Scientist: The binder covers one helix of a Terrabacteria acylphosphatase, along with neighboring loops and a bit of strand.

The target sequence is MAREGGEHVRLTAWVRGRVQGVGFRWWTRARALELGLVGWARNTDDGRVEVVAEGEREACVKLLELLRGCDTPGRVVGVVERWSEPRGSLGGFMER

The starting binder is QLSPAERRARNARRVRRLLDRKGIPHTPEQVRAVLDIGDDISDPMLDFIANVFAGGELPPLPDGRPVSERTRAAHRAAFQERVDAARRRAQ

Computed backbone of the complex, before any changes:
């Protein structure tokens, strides 16, 4: 019996606040690994952190909730998210 | 004001002092891994990172929830990958 198509999605989140240099990318990666997600967390030149996560939709939703919550290092003042089709070919979760 | 290099040296001393006070053996690669996490790490976050790799007690999350064993394991794995990367760079 063929496996039904996916709950596999890509989440892209842009996190604003005091989020660079405070351990935010390391924290995000640890959460993503716990959730079974692949992708990356990257500091951008404008002071935000870009988070890209691929995996099960429910896991991506949980990561987004954590990014918006009060448990992060530093201080998050806003998160803008975008959902898209997974690209694949990612093997782990990286800090960039 | 401190230069980035001077700030990194100060932070390295902070990390080593904390680990020595906790009685945690450490390698230069482990210290470098902590420094690579960020250059403006708060003392509570630094203590949390040290407890992650030494297997010590983790404080509760800011909302009071305890850190799960799954989360502890994920933090440990993430830190170990930083140590391995630092080791590869040091040759």
């Amino acid at each position: 019996m063929a496996r039904e198509g996916g709950e596999h999605v890509r989440l892209t989140a842009w996190v604003r606040g005091r989020v660079q240099g405070v351990g935010f990318r390391w924290w995000t990666r640890a959460r993503a690994l716990e959730l079974g997600l692949v992708g990356w967390a990257r500091n951008t030149d404008d002071g935000r952190v870009e988070v890209v996560a691929e995996g099960e939709r429910e896991a991506c939703v949980k990561l987004l909730e954590l990014l918006r919550g009060c448990d992060t290092p530093g201080r998050v003042v806003g998160v803008v998210e975008r959902w898209s089709e997974p690209r694949g070919s990612l093997g782990g979760f990286m800090e960039r | 004001q401190l230069s980035p290099a001077e700030r990194r040296a100060r932070n390295a001393r902070r990390v080593r002092r904390l680990l020595d006070r906790k009685g945690i053996p450490h390698t230069p690669e482990q210290v470098r891994a902590v420094l690579d996490i960020g250059d403006d790490i708060s003392d509570p976050m630094l203590d949390f990172i040290a407890n992650v790799f030494a297997g010590g007690e983790l404080p509760p999350l800011p909302d009071g929830r305890p850190v799960s064993e799954r989360t502890r394991a994920a933090h440990r794995a993430a830190f170990q990958e930083r140590v391995d990367a630092a080791r590869r760079r040091a040759q």

Colleague: All structures and binding effects here are computed, not measured. Each round alters the template, meaning the best design so far.

Scientist: Say we make R70->M and R82->A in the binder's fourth helix. R70 has no steady partner, while R82 forms a salt bridge with target E95. Gain, loss, or no real change?

Colleague: A predicted loss, with no reliable placement on the target. Alanine cannot keep that bridge, which may explain it.

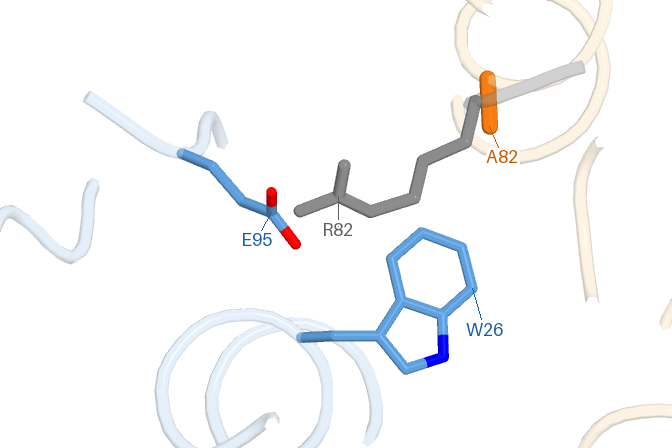
R82->A near target W26 and E95, with old side chains gray, new ones orange and target residues blue. These views use one predicted model apiece and draw its polar contacts as dashes; the description keeps to bonds found in a majority of the models.

Scientist: Might E81->T with R82->V bind more poorly? The originals form salt bridges with target R29 and E95, respectively.

Colleague: Yes, poorer binding is expected, and the pose is uncertain. Neutral replacements probably forfeit both attractions.

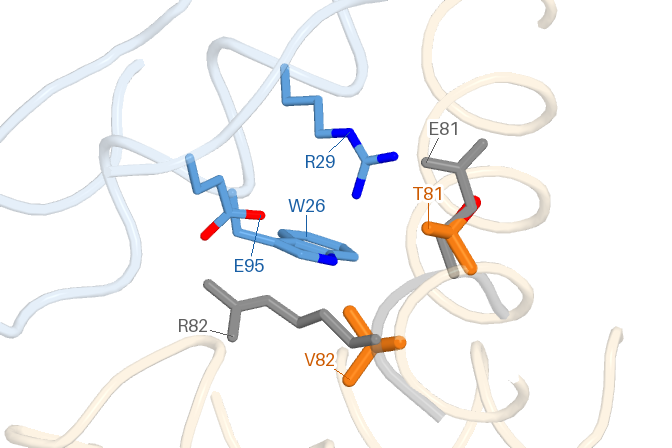
E81->T and R82->V, overlaid on the template pose, near target R29 and E95.

Scientist: I'm worried about M45->A with H75->T. M45, in helix three, rests against target W26 and P73, and H75, in helix four, against target A30. Should I be?

Colleague: Yes, binding is predicted to worsen. No dependable pose emerges; shorter side chains may leave gaps.

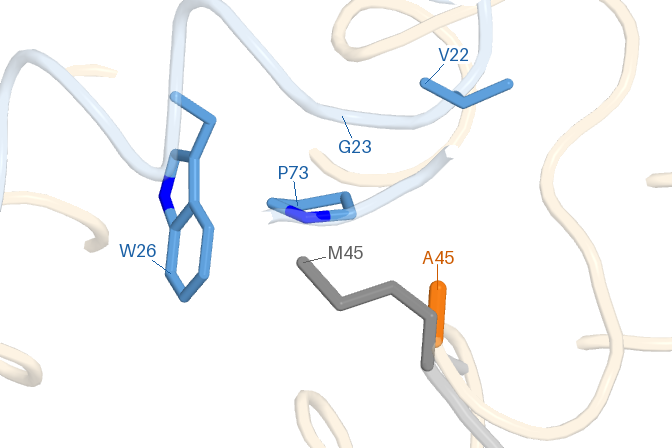
M45->A, overlaid on the template pose, near target W26 and P73.

Scientist: Suppose we try I37->Y and P62->E. I37, in helix two, lies against target W26; loop residue P62 has no lasting contact. Gain or loss?

Colleague: A predicted loss, without a clear pose. Tyrosine might crowd the tryptophan, though losing proline could also matter.

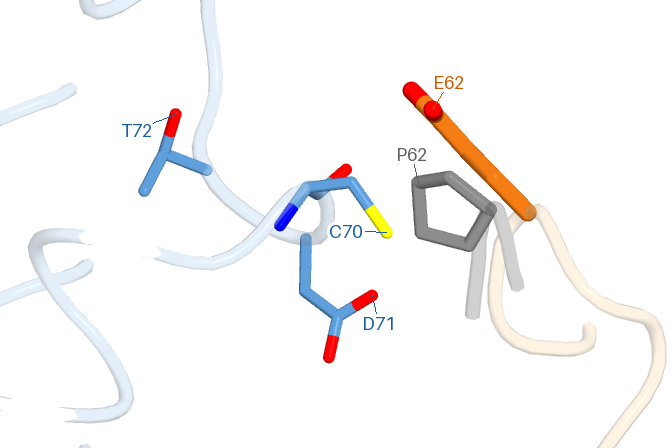
P62->E, overlaid on the template pose, near target C70, D71 and T72.

Scientist: Would G38->L with M45->H bind more poorly? Loop residue G38 grazes target G21, and M45 covers target W26 and P73.

Colleague: Yes, weaker binding is expected, with placement unresolved. Polar histidine may suit that greasy patch less than flexible methionine.

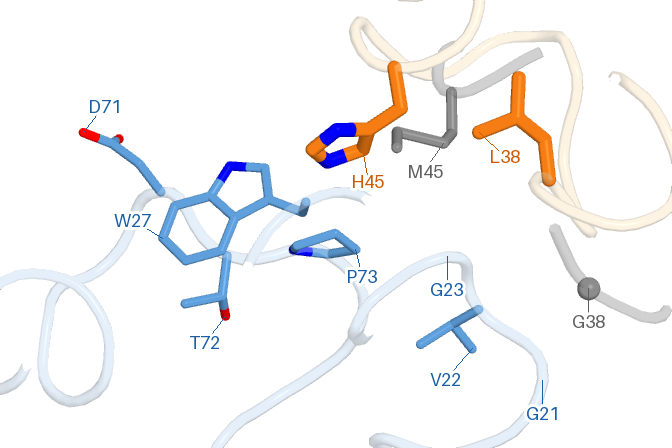
G38->L and M45->H near target G21, V22 and P73.

Scientist: Should D39->I with R70->W worry me? Loop residue D39 hydrogen-bonds to target G21, backbone to backbone; R70 has no regular partner.

Colleague: Yes, predicted binding falls, and the pose is doubtful. Isoleucine retains the backbone groups but might bend the loop differently.

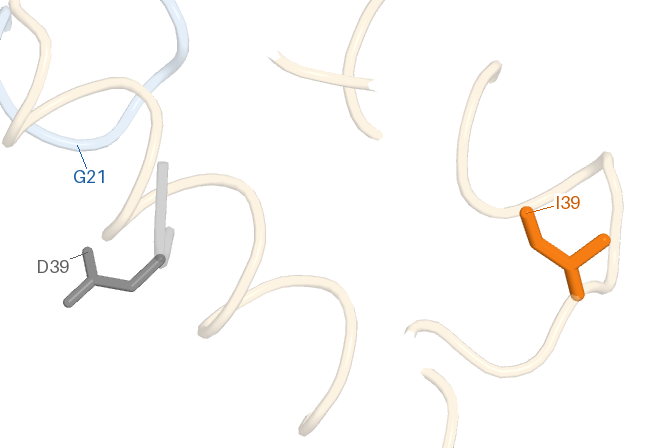
D39->I, overlaid on the template pose, near target G21.

Scientist: Say we introduce I41->A and M45->S. Loop residue I41 leans on target V22, and M45 on target W26 and P73. What happens?

Colleague: A predicted loss, with no settled pose. Both substitutions remove hydrophobic bulk that probably seats the binder.

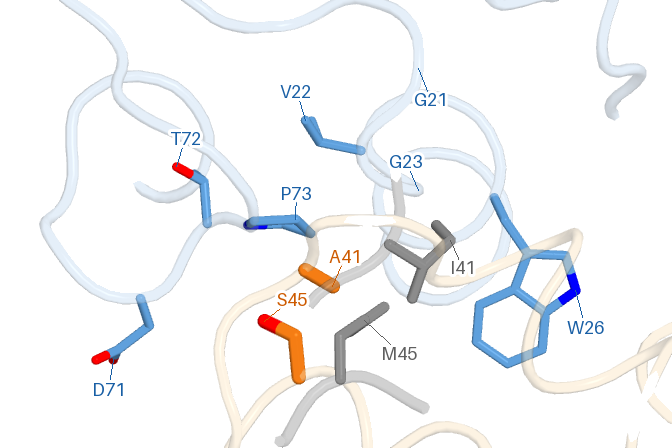
I41->A and M45->S near target V22, W26 and P73.

Scientist: Might D63->Q with E81->F weaken binding? Loop residue D63 makes no consistent contact; E81 pairs with target R29.

Colleague: Yes, it should bind more poorly, and its placement is unclear. Losing the charge pair is a plausible cause. The starting design remains the template.

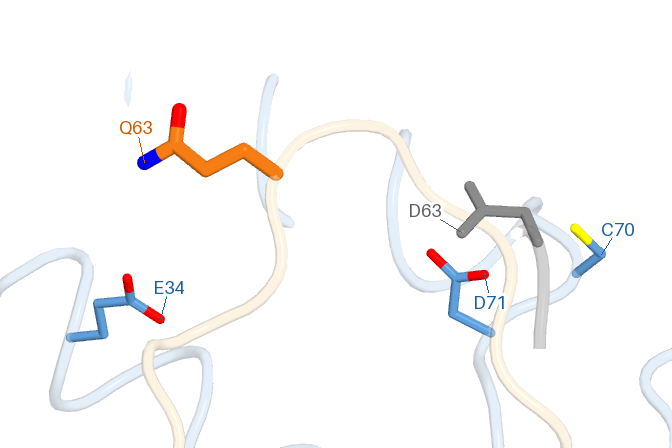
D63->Q, overlaid on the template pose, near target E34 and D71.

Scientist: Could R32->E with I41->L wreck binding? R32, in helix two, has no steady target contact; I41 sits against target V22.

Colleague: No, they should enhance it, and both enter the template. L41 still meets target V22, E32 finds no partner, and binder A78 now packs against target W26. Leucine may fit better, but its effect cannot be separated from the charge reversal.

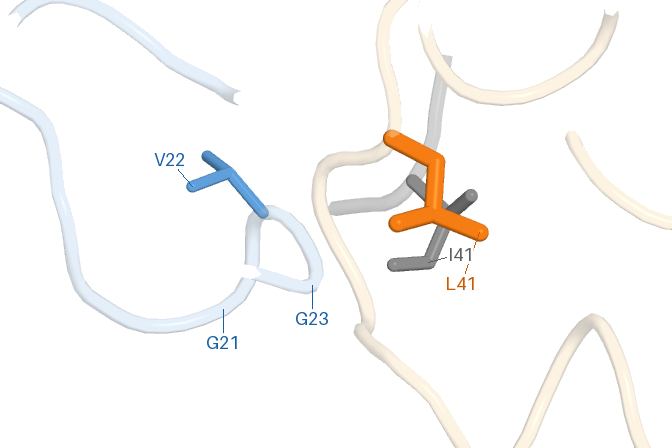
I41->L near target G21, V22 and G23.

Scientist: Say we make G38->T and D39->N. G38 skims target G21, and D39 bonds to its backbone. Gain or loss?

Colleague: A large predicted loss, with no trustworthy pose. This loop may need glycine's small size or backbone freedom.

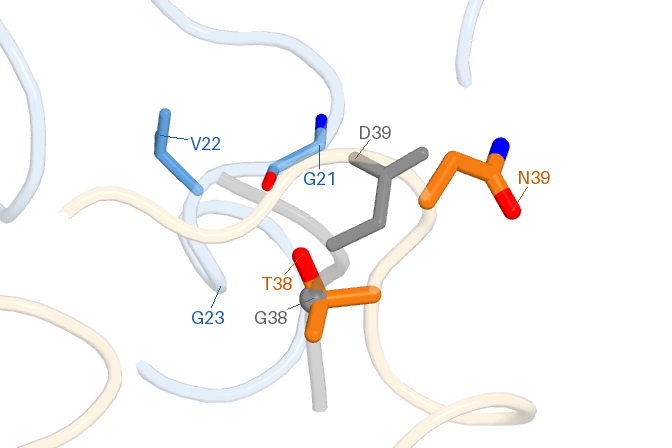
G38->T and D39->N near target G21, V22 and G23.

Scientist: Might G38->N with F79->R bind more poorly? G38 brushes target G21, and F79, in helix four, brushes target W26.

Colleague: Yes, far poorer binding is expected, and the pose is unresolved. Losing glycine may hurt again, as might a charge replacing an aromatic ring.

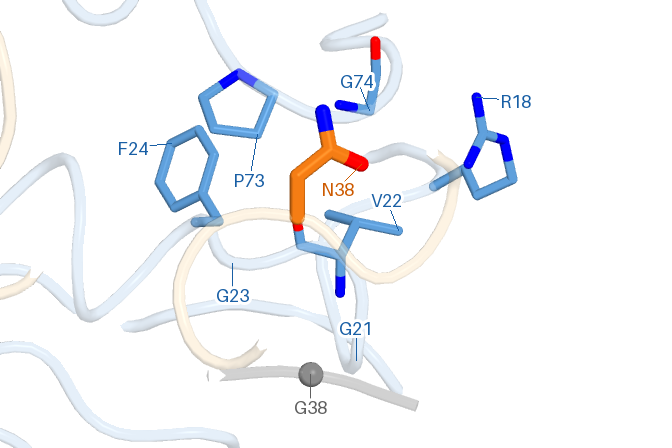
G38->N, overlaid on the template pose, near target G21, V22 and G23.

Scientist: I'm worried about F48->A with P59->A. F48, in helix three, presses on target W26; loop residue P59 has no stable contact. Should I be?

Colleague: No, predicted binding improves greatly, so both join the template. A48 only grazes target W26, A59 grazes target R31, and binder A78 loses its packing against that tryptophan. The contacts don't explain the gain.

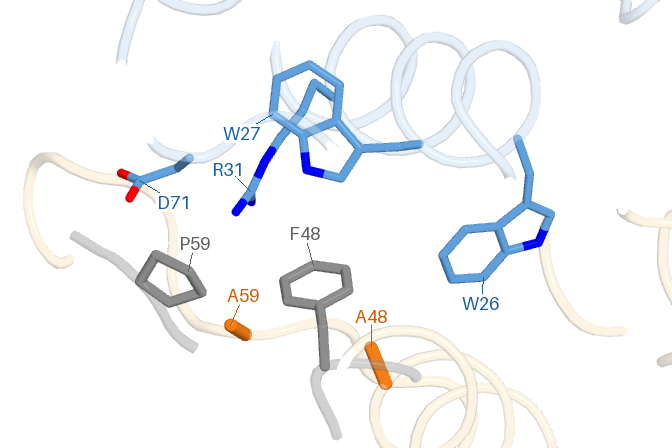
F48->A and P59->A near target W26, W27 and R31.

Scientist: Suppose we make A59->E and R82->M. A59 lightly touches target R31, and R82 bridges to target E95. Which way does binding go?

Colleague: Down, in the prediction. Neither new residue holds a contact, and binder T71 slips off target E34. The broken bridge may contribute, and the glutamate gains no pairing with target R31.

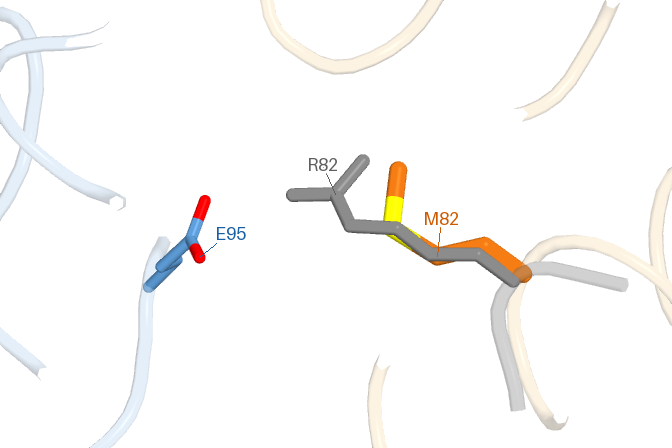
R82->M near target E95.

Scientist: Might L46->I with P60->I bind more poorly? L46, in helix three, has no steady partner; loop residue P60 just reaches target R31.

Colleague: No, it should bind far better, and becomes the template. I46 stays unengaged, but I60 makes a backbone hydrogen bond to target W26, and binder L61 settles against target W27. Removing proline perhaps lets the loop reshape. There are apparent costs: binder T71 stops packing against target E34, and like charges approach, binder D63 near target D71 and binder R65 near target R31.

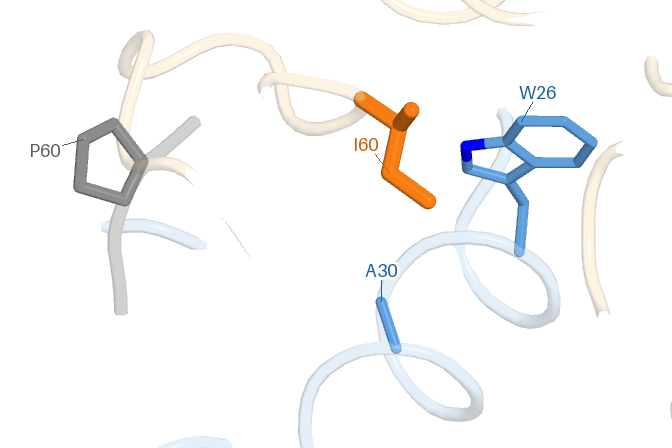
P60->I near target W26 and A30, with the old binder overlaid on the new pose.

Scientist: Should R65->E with A74->E worry me? Loop residue R65 sits near the like-charged target R31; A74, in helix four, makes a backbone hydrogen bond to target R29.

Colleague: Yes, binding is predicted to worsen sharply. E65 finds no partner, and E74 only skims target L33. Binder D40 loses its packing on target V22, while binder I60 and L61 release target W26 and W27. Position 74 may lack room for glutamate.

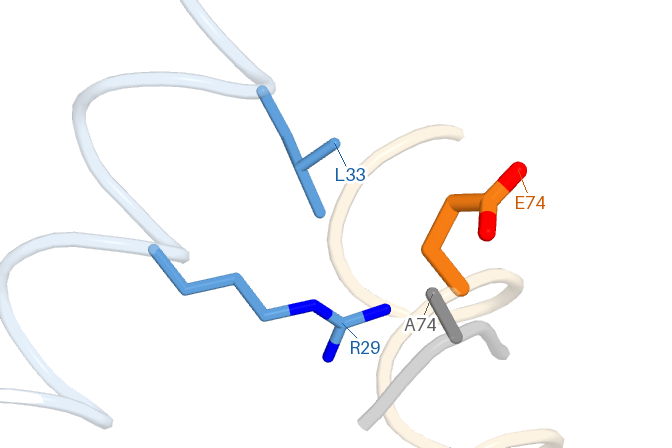
A74->E near target R29 and L33.

Scientist: Say we introduce D39->L and A74->Y, where backbone hydrogen bonds reach target G21 and R29, respectively. Gain or loss?

Colleague: A large predicted loss, with no convincing pose. Tyrosine could crowd the target helix, or leucine could distort the binder loop.

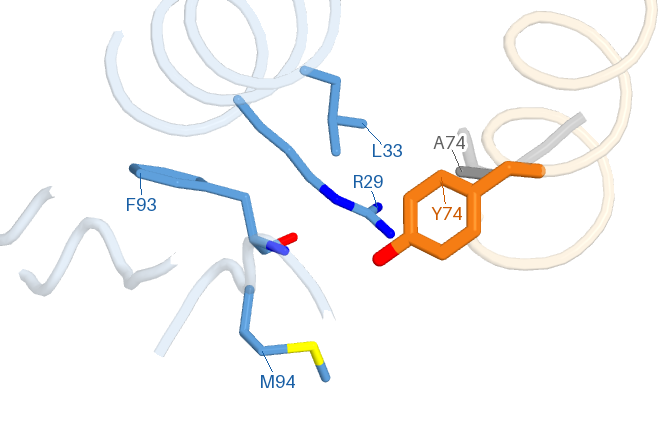
A74->Y, overlaid on the template pose, near target R29 and L33.

Scientist: Would G38->S with V52->K bind more poorly? G38 grazes target G21; V52, in helix three, nestles against target W26.

Colleague: Yes, much poorer binding is expected, with placement uncertain. Lysine may bury a charge, and even serine may be too much at position 38.

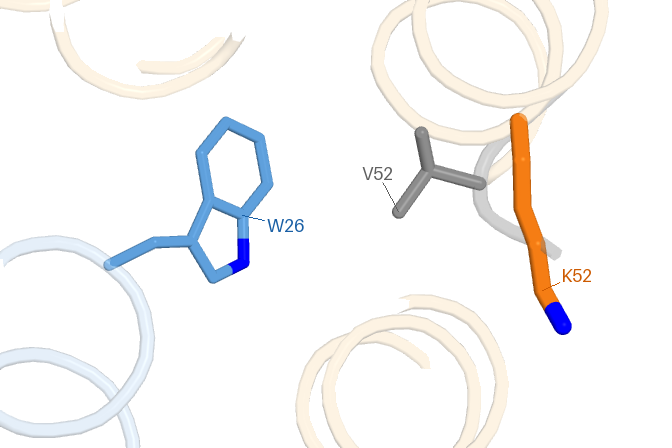
V52->K near target W26.

Scientist: Might M45->N with R82->F wreck binding? M45 now covers target G23, W26 and P73; R82 pairs with target E95.

Colleague: Yes, predicted binding drops steeply, leaving no dependable pose. The pair likely sacrifices both hydrophobic cover and charge attraction.

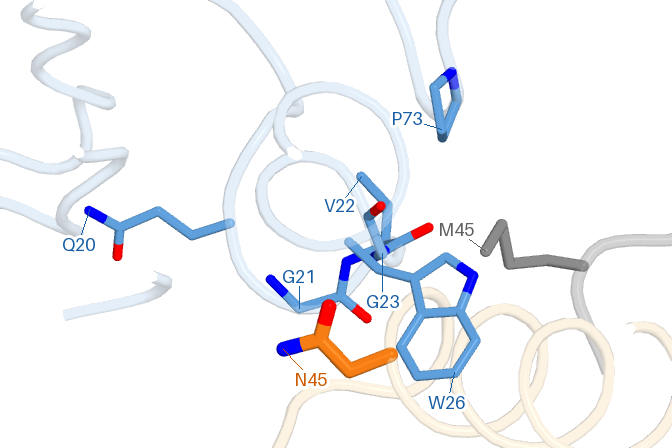
M45->N, overlaid on the template pose, near target G23, W26 and P73.

Scientist: Say we make A78->V and R82->Y in helix four. A78 brushes target R29, and R82 bridges to target E95. Gain or loss?

Colleague: A large predicted loss, despite new contacts. V78 meets target W26, R29 and A30; Y82 meets target W26 and E95, hydrogen-bonding to the latter. The pose shifts: binder R65 pairs with target D71, but binder D40 loses its salt bridge to target R18 and its packing on target V22, and binder M45 leaves target G23. Added bulk may displace the binder.

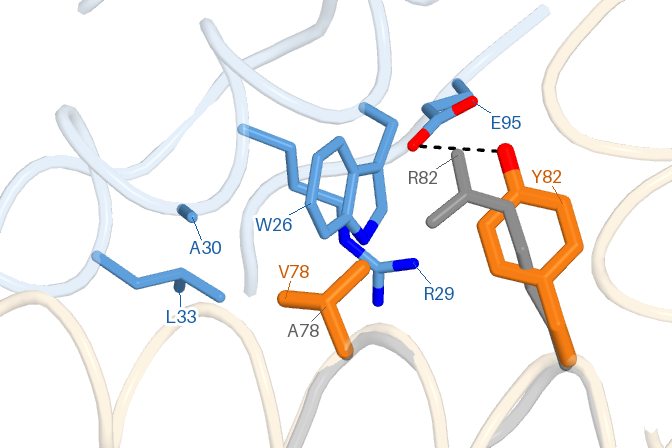
A78->V and R82->Y near target W26, R29 and E95, with the old binder overlaid on the new pose.

Scientist: Which design comes out best?

Colleague: The one carrying R32->E, I41->L, L46->I, F48->A, P59->A and P60->I. It has a confident modelled interface and is predicted to bind far better than the start.

Its sequence is QLSPAERRARNARRVRRLLDRKGIPHTPEQVEAVLDIGDDLSDPMIDAIANVFAGGELAILPDGRPVSERTRAAHRAAFQERVDAARRRAQ

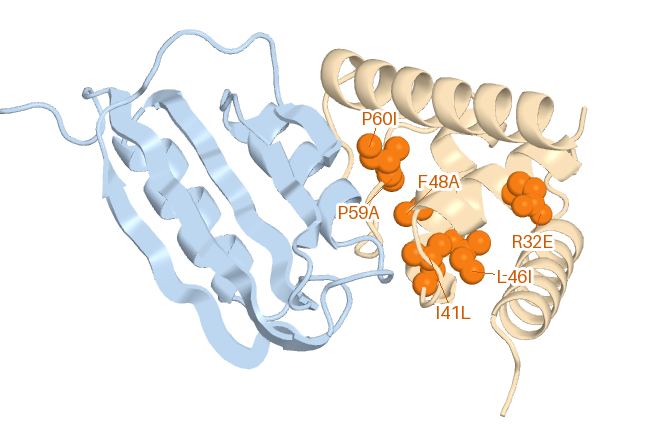
The final complex, with the target pale blue, the binder pale orange and changed side chains as orange spheres.

Scientist: So what does this target want?

Colleague: Substitutions came in pairs, so individual roles are inferred. The predictions favor surrounding target W26 with nonpolar, nonaromatic side chains: binder I37, M45, I49 and V52, with small alanine at 48. They favor binder L41 against target V22, and a loop without prolines at 59 and 60 that brings binder L61 onto target W27.

Binder G38, D39 and D40 seem best kept, holding the backbone against target G21. Along the target helix, binder H75 covers target W26, R29 and A30, while binder S68 and T71 hydrogen-bond to target E34. At the edges, the predictions favor complementary charges: binder D40 for target R18, and binder R82 for target E95.

They disfavor small or polar residues at binder position 45, lysine at 52, bulk at 38, 74 or 78, and neutral replacements for E81 or R82.